# Mutating a nanobody against the collagen XXVII NC1 domain

How does a binder grip a surface where sulfur-containing side chains lie near a patchwork of acids and bases? That is the problem posed by this mostly β-strand site on the NC1 domain of zebrafish collagen alpha-1(XXVII), where a charge that attracts one residue may repel its neighbour.

Target sequence: PEILRTLDYLSSLVHSLKNPLGTRDHPARLCRDLHDCRDTLYDGTYWIDPNLGCSSDSIEVMCNFSSGGRTCLRPITTAKLEFSVGRVQMNFLHLLSAGAEQRITIHCLNVTIWSHAPNQPPSQNAVQFHSWIGEVLEPDVLEDTCWQLNGRWQHADFLFRVLDPALLPVVRISNLPKVMPSSRFHLEVGPVCFL

Starting nanobody: QVQLVESGGALVQPGGSLRLSCAASGFSFILESMRWYRQAPGKEREWVAGISYDGGFTSYEDSVKGRFTISRDDARNTVYLQMNSLKPEDTAVYYCAKPGVDPSGQPYTYWGQGTQVTVSS

Here is the predicted structure of the unmutated complex.
Amino acid sequence: PEILRTLDYLSSLVHSLKNPLGTRDHPARLCRDLHDCRDTLYDGTYWIDPNLGCSSDSIEVMCNFSSGGRTCLRPITTAKLEFSVGRVQMNFLHLLSAGAEQRITIHCLNVTIWSHAPNQPPSQNAVQFHSWIGEVLEPDVLEDTCWQLNGRWQHADFLFRVLDPALLPVVRISNLPKVMPSSRFHLEVGPVCFL
Amino acid sequence: QVQLVESGGALVQPGGSLRLSCAASGFSFILESMRWYRQAPGKEREWVAGISYDGGFTSYEDSVKGRFTISRDDARNTVYLQMNSLKPEDTAVYYCAKPGVDPSGQPYTYWGQGTQVTVSS
Repeated sequence: PEILRTLDYLSSLVHSLKNPLGTRDHPARLCRDLHDCRDTLYDGTYWIDPNLGCSSDSIEVMCNFSSGGRTCLRPITTAKLEFSVGRVQMNFLHLLSAGAEQRITIHCLNVTIWSHAPNQPPSQNAVQFHSWIGEVLEPDVLEDTCWQLNGRWQHADFLFRVLDPALLPVVRISNLPKVMPSSRFHLEVGPVCFL
Repeated sequence: QVQLVESGGALVQPGGSLRLSCAASGFSFILESMRWYRQAPGKEREWVAGISYDGGFTSYEDSVKGRFTISRDDARNTVYLQMNSLKPEDTAVYYCAKPGVDPSGQPYTYWGQGTQVTVSS
């Protein structure tokens, strides 16, 4: 019985390596493996198992094939920096990837988020983004209109592009503004995509 | 290869309604926040509405709040702008847009070609 279980495991592992399907029973190692091995796939949800261990620790991810087979993890909710993937699988995603990207948008009402004026360096009170390993990350600022303070919802769009995938996802944002009756913010946490 | 194609613009009378569509391709739509802008003749392009990538947060310029509704259909890779109670000052070319980077990696907002909305008596 133990020999049969071992043979079943090894057979499943070999099958997944040769013919990754992205299903729960036949997970791919990464979305890139599905892209490389199959002619046509649609962006969507697939099962992967980066450590190729027991099928019970496979995870469900978004695959973005239009960009070469990116493996994307969505946060549990877009309002919080929380992901359902455990440390072991995250470490394997980091080891197997050449880089990572993530977007974070902070929606703002009568508060500044990054700078006090257009095209200016970040203010002393600018938010800081903390990496998976605890370092402060320098974002690419795609757009920041929060400085307008005009009683209308505005936004600050941040892009993180890292060559060391171990830096993502962002796990904490510090210096977020205080919520007041006339001023608010709303966090929009984007998926982290491993390349 | 990012393409945004607006449609649905028309001539309508004040008080009328119109639904604009923005068909998106060349990128993973379900990962992107989308926005509507408009530009009246001789004026600067102005932001009108935005919707988060998951559809959970929408925002509107004051003059359209309560009259316009932004929505998205991820199965069709399409963003909509439902415009009710139209006024002559809503006359403009309407554009959909997404934030992004150009091929050199610099910040760059991608725009559609626009669709003309005219509100006149």

All structures and outcomes here are computed, not measured. Numbering runs sequentially along each chain, without an antibody scheme. Each mutant is built on and compared with the current lead, initially the starting nanobody.

## Glu32Tyr/Asp54Leu/Pro99Asp/Val101Tyr

In which direction do these mutations push binding?

Prediction: Sharply downward, with no reliable pose. The binder gives up Glu32's salt bridge to target Arg103, and an acid replaces Pro99 beside target Asp157. Either could contribute.

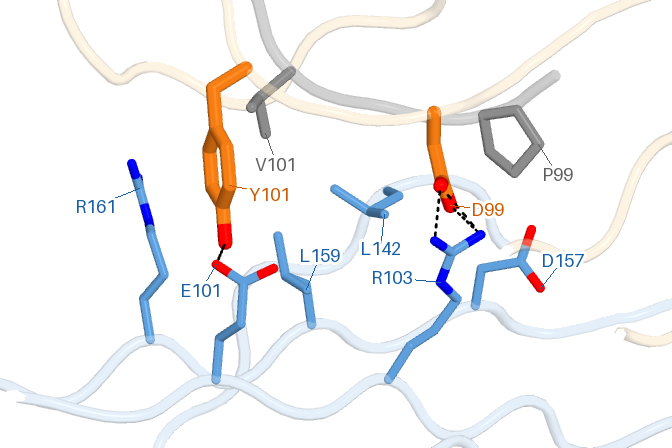
Val101Tyr and Pro99Asp near target Arg103, Leu142 and Asp157, with old side chains gray, new ones orange and target residues blue. In every panel, a dashed line is a polar contact in that particular model; the description keeps to bonds found in a majority of the models.

## Tyr53Met/Pro99Glu

How does this pair compare with the current lead?

Prediction: It probably underperforms. In CDR2, methionine loses Tyr53's hydrogen bonds to target Glu188 and Val189. In CDR3, Glu99 sits near target Glu143 and Asp157, where repulsion is plausible.

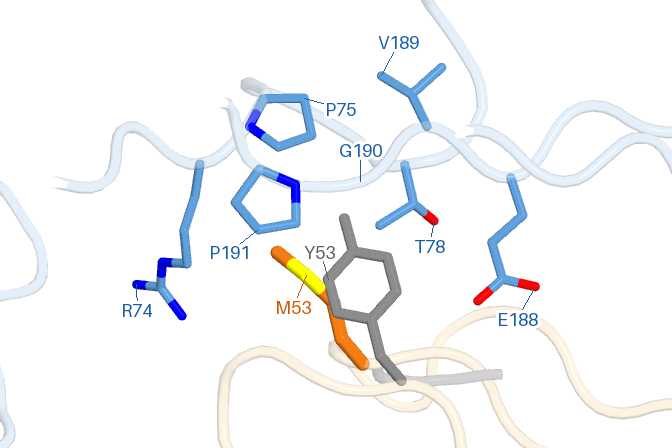
Tyr53Met near target Arg74, Glu188, Val189 and Pro191.

## Leu31Phe/Phe57Tyr

Are these mutations worth keeping?

Prediction: Yes, binding improves, and this becomes the current lead. In CDR1, Leu31 touched target Met62, Asn64 and Pro191. Phe31 leaves the proline but adds target Asp43, Cys63, Cys72 and Cys193, and aromatic rings generally suit sulfur-rich surfaces. Binder Tyr57 stays against target His107. Either mutation could be responsible.

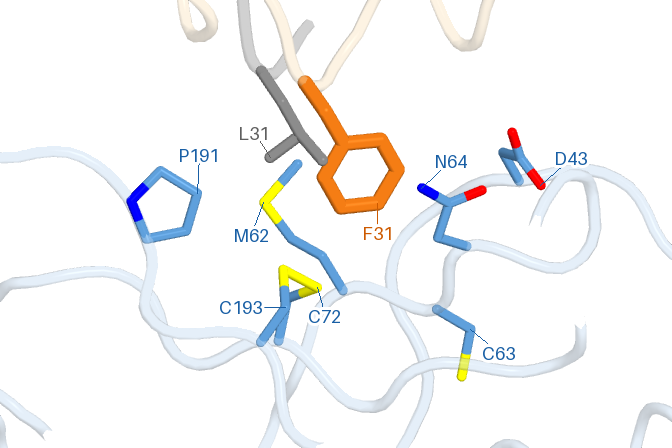
Leu31Phe among target Met62, Cys63, Cys72 and Cys193.

## Ser33Thr/Gly56Ser/Pro99Tyr/Pro107Val

What does this set do to binding?

Prediction: It weakens binding. Binder Thr33 keeps the hydrogen bond to target Glu188, while Tyr99 gains one to target Glu143, which loses its salt bridge with binder Arg35. Removing two prolines may also loosen CDR3.

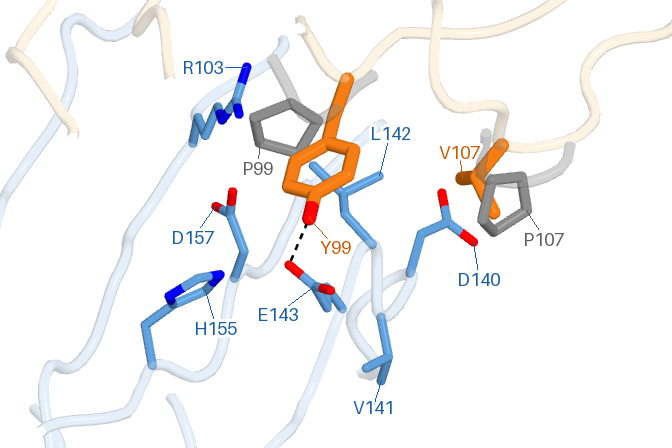
Pro99Tyr and Pro107Val near target Arg103, Leu142 and Glu143.

## Tyr53Trp/Gly56Ser/Tyr57Phe/Thr58Lys

Is binding tighter, looser or the same?

Prediction: About the same. In CDR2, Trp53 keeps tyrosine's partners and adds target Pro75 and a hydrogen bond to the Val189 backbone. Binder Phe57 still meets target His107, while Ser56 and Lys58 make little or no contact.

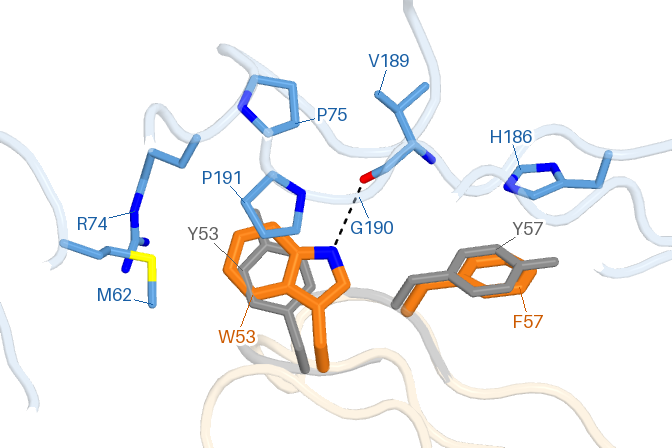
Tyr53Trp and Tyr57Phe near target Met62, Arg74, Pro75 and His186.

## Ser52Tyr

How does binding fare with this mutation?

Prediction: Essentially unchanged. Binder Ser52 rested against target Glu188. Tyrosine also reaches target Thr78 and His107, and hydrogen-bonds to His186 and the Leu187 backbone. Binder Tyr57 loses its His107 contact, so gains and losses may cancel.

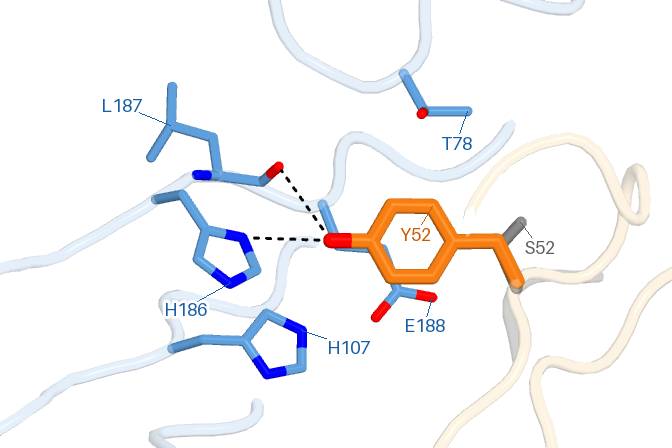
Ser52Tyr among target Thr78, His107, His186 and Glu188.

## Ile30His/Tyr53Trp

Which way does this pair move binding?

Prediction: Downward. Binder Trp53 gains contacts, but His30 loses isoleucine's hold on target Met62. Since Trp53 was tolerated in another combination, the more polar residue at 30 is the likelier cause.

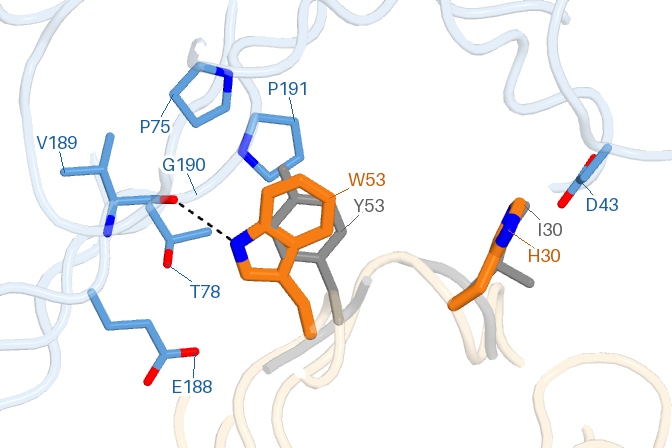
Tyr53Trp and Ile30His near target Asp43, Glu188 and Pro191.

## Gln106Glu

How does this mutant measure up to the current lead?

Prediction: It probably matches it. Neither side chain at this CDR3 position makes lasting contact with the target, so the added charge appears to matter little.

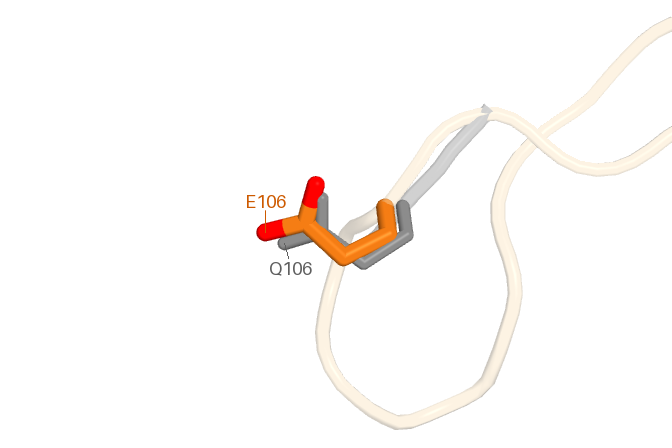
Gln106Glu, with no target residue close enough to draw.

## Ser28Thr/Tyr53Glu/Tyr57Arg/Pro107Trp

Would this set be worth adopting?

Prediction: No, binding declines steeply, and no dependable pose emerges. Charged chains replace the binder rings that lay against target Met62, Pro191 and His107. Lost aromatic packing is plausible, though the other mutations may share the blame.

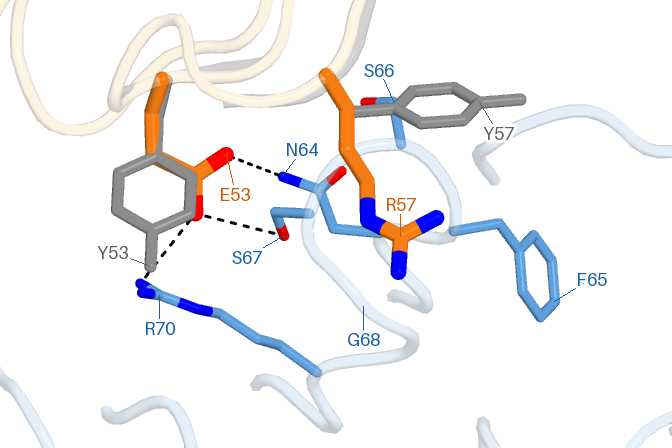
Tyr53Glu and Tyr57Arg near target Asn64, Phe65 and Arg70, with the old binder laid onto the new pose.

## Phe31Leu/Ser33Thr/Tyr57Phe/Thr58Lys

What effect do these mutations have on binding?

Prediction: Nothing notable. Binder Leu31 still reaches target Met62, Asn64, Cys72 and Cys193, and Thr33 preserves the bond to target Glu188. The contacts do not explain why undoing Leu31Phe/Phe57Tyr costs so little here.

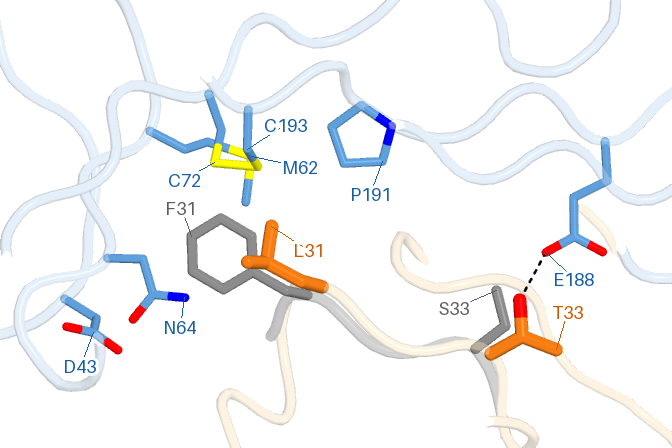
Phe31Leu and Ser33Thr near target Met62, Cys72 and Glu188.

## Pro103Ser

Does this leave binding tighter, looser or the same?

Prediction: Much the same. Neither proline nor serine at this position in the binder's CDR3 steadily touches the target.

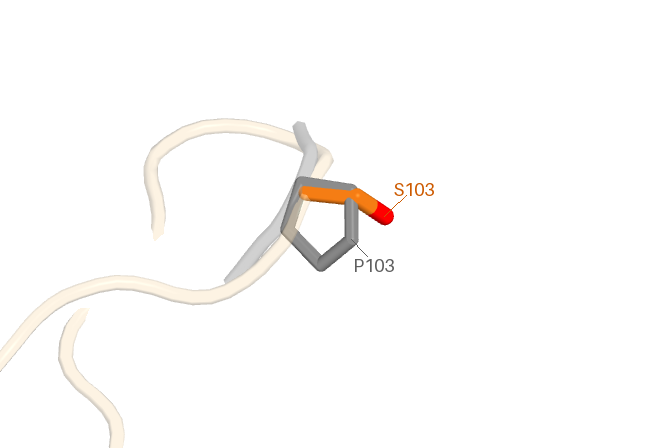
Pro103Ser, with no target residue near enough to show.

## Pro99Leu/Asp102Thr/Gln106Glu/Pro107Val

What is the binding outcome of this combination?

Prediction: Impaired binding. Binder Leu99 and Val107 keep the prolines' partners, and positions 102 and 106 remain out of contact. However, binder Gly105 loses its backbone hydrogen bond to target Arg161, suggesting a change in CDR3's shape.

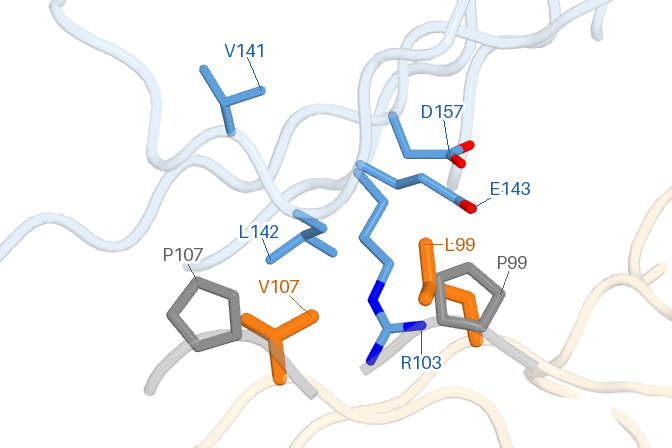
Pro99Leu and Pro107Val near target Arg103, Leu142 and Asp157.

## Ser28Thr/Phe31His/Glu32Trp/Tyr57Gln

In which direction does this set shift binding?

Prediction: Far downward, leaving the pose uncertain. The binder loses Phe31's nonpolar ring, Tyr57's ring and the Glu32 charge that paired with target Arg103. Their individual costs cannot be separated.

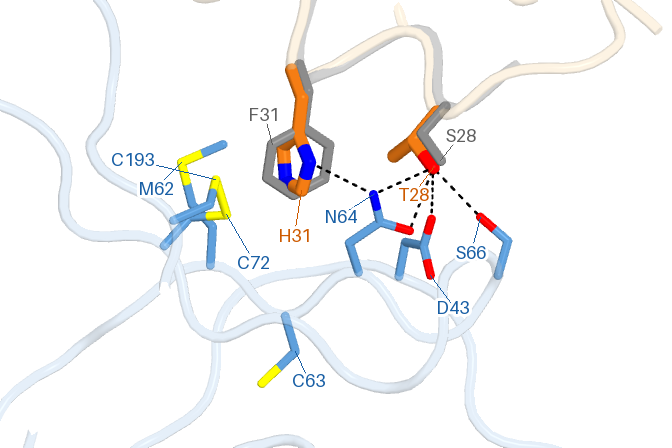
Phe31His and Ser28Thr near target Asp43, Met62 and Asn64.

## Asp54Tyr

How does this mutant stand against the current lead?

Prediction: It probably outperforms it, and becomes the current lead. In CDR2, Asp54 only grazed target Thr78, whereas tyrosine lies against target Thr45, Met62 and Arg74. The ring likely helps by covering surface that the short acid could not reach.

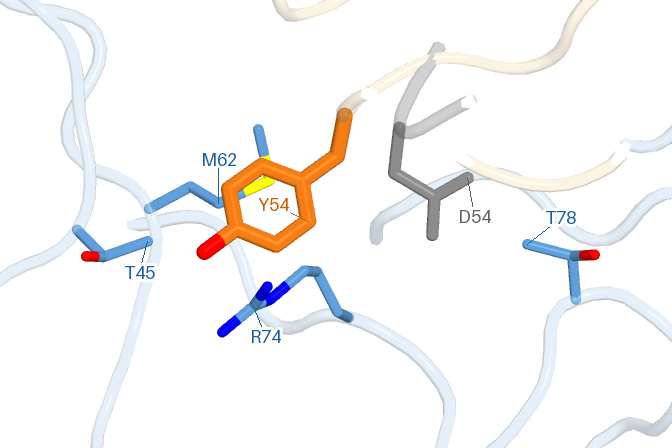
Asp54Tyr among target Thr45, Met62, Arg74 and Thr78.

## Ser33Arg

Is this mutation one to keep?

Prediction: No, binding falls sharply. In CDR1, serine's hydrogen bond to target Glu188 gives way to a salt bridge with target Asp157 and a hydrogen bond to Thr105. That places the new charge close to target Arg103, and repulsion may outweigh the gains.

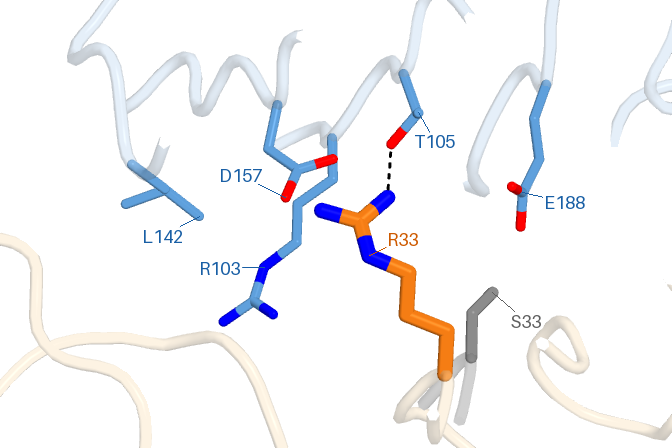
Ser33Arg among target Arg103, Thr105, Asp157 and Glu188.

## Ser33Asn/Arg35Ser/Tyr53Leu/Tyr54Trp

What do these mutations do to binding?

Prediction: They weaken it greatly, and the binder finds no convincing pose. Serine cannot replace binder Arg35's salt bridge to target Asp157, and leucine lacks Tyr53's ring and hydroxyl. Both losses are plausible contributors.

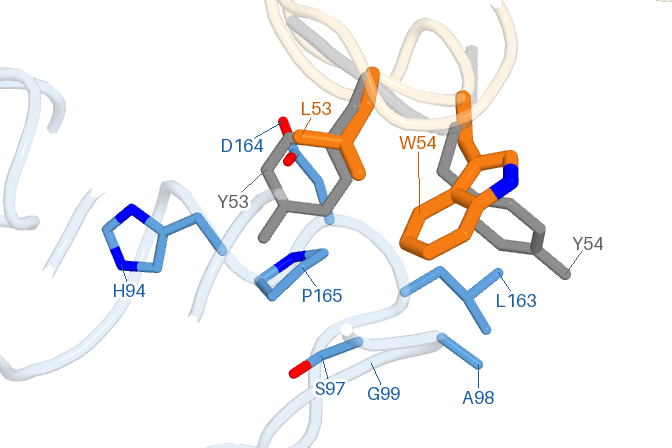
Tyr53Leu and Tyr54Trp near target His94, Ser97 and Leu163, with the old binder laid onto the new pose.

## Ser33Arg/Tyr54Asp/Gly56Ser/Pro107Ala

What is the verdict: tighter, looser or the same?

Prediction: Tighter, making this the current lead. Binder Arg33 now forms a salt bridge with target Glu188 and avoids target Arg103. Binder Asp54 and Ser56 only brush target Thr78, and Ala107 keeps proline's contact with target Leu142. Since Ser33Arg alone fared badly, its companions may let arginine settle differently, though which one matters is unresolved.

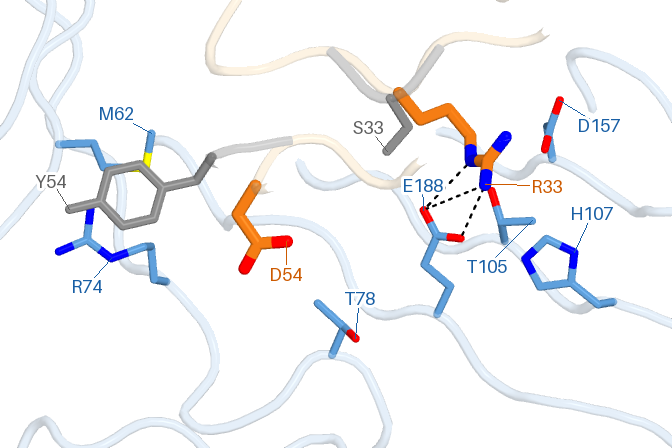
Tyr54Asp and Ser33Arg near target Arg74, Thr78, Asp157 and Glu188.

## Tyr57Phe

How does binding respond to this mutation?

Prediction: It is impaired. Without its hydroxyl, the binder's ring trades target His107 for Glu188, while binder Arg33 switches from target Glu188 to Asp157. The hydroxyl may indirectly support arginine's placement, which would fit Phe57 being tolerated alongside serine or threonine at 33.

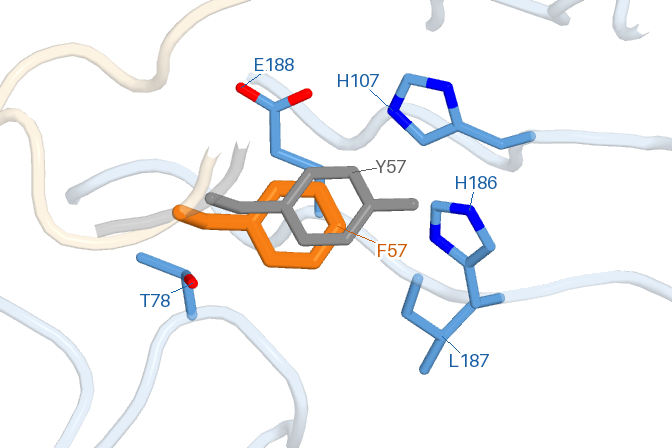
Tyr57Phe near target His107, His186 and Glu188.

## Leu31Phe/Ser33Arg/Gly56Ser/Phe57Tyr/Pro107Ala

The best design overall carries these five mutations and is predicted to bind far better than the starting nanobody.

Final sequence: QVQLVESGGALVQPGGSLRLSCAASGFSFIFERMRWYRQAPGKEREWVAGISYDGSYTSYEDSVKGRFTISRDDARNTVYLQMNSLKPEDTAVYYCAKPGVDPSGQAYTYWGQGTQVTVSS

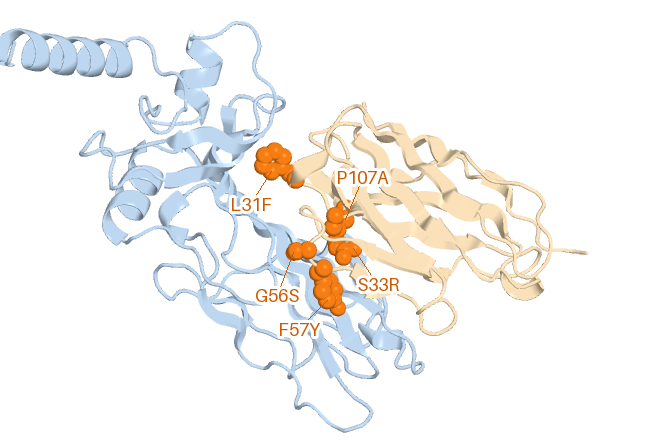
The final complex, with the target pale blue, the binder pale orange and side chains that differ from the start as orange spheres.

## What this target wants

The predictions favor nonpolar side chains at binder positions 30 and 31, over target Met62 and the nearby cysteines. Isoleucine and phenylalanine serve, although leucine at 31 can suffice. They also favor aromatic rings at binder 53, against target Arg74 and Pro191, and at 57, against target His107. Tyrosine at binder 54 helps in one background but is dispensable.

Among the charges, the favored designs pair binder Glu32 with target Arg103 and binder Arg35 with target Asp157. Binder position 33 does best facing target Glu188, as serine, threonine or, given suitable neighbours including Tyr57, arginine. In CDR3, the favored designs keep Pro99 and a small residue at 107 against target Leu142.

The predictions discourage placing binder Arg33 near target Arg103. Every mutant that replaces binder Glu32, Arg35 or Pro99, or removes the ring at 53 or 57, also fares worse, though always in combination with other mutations.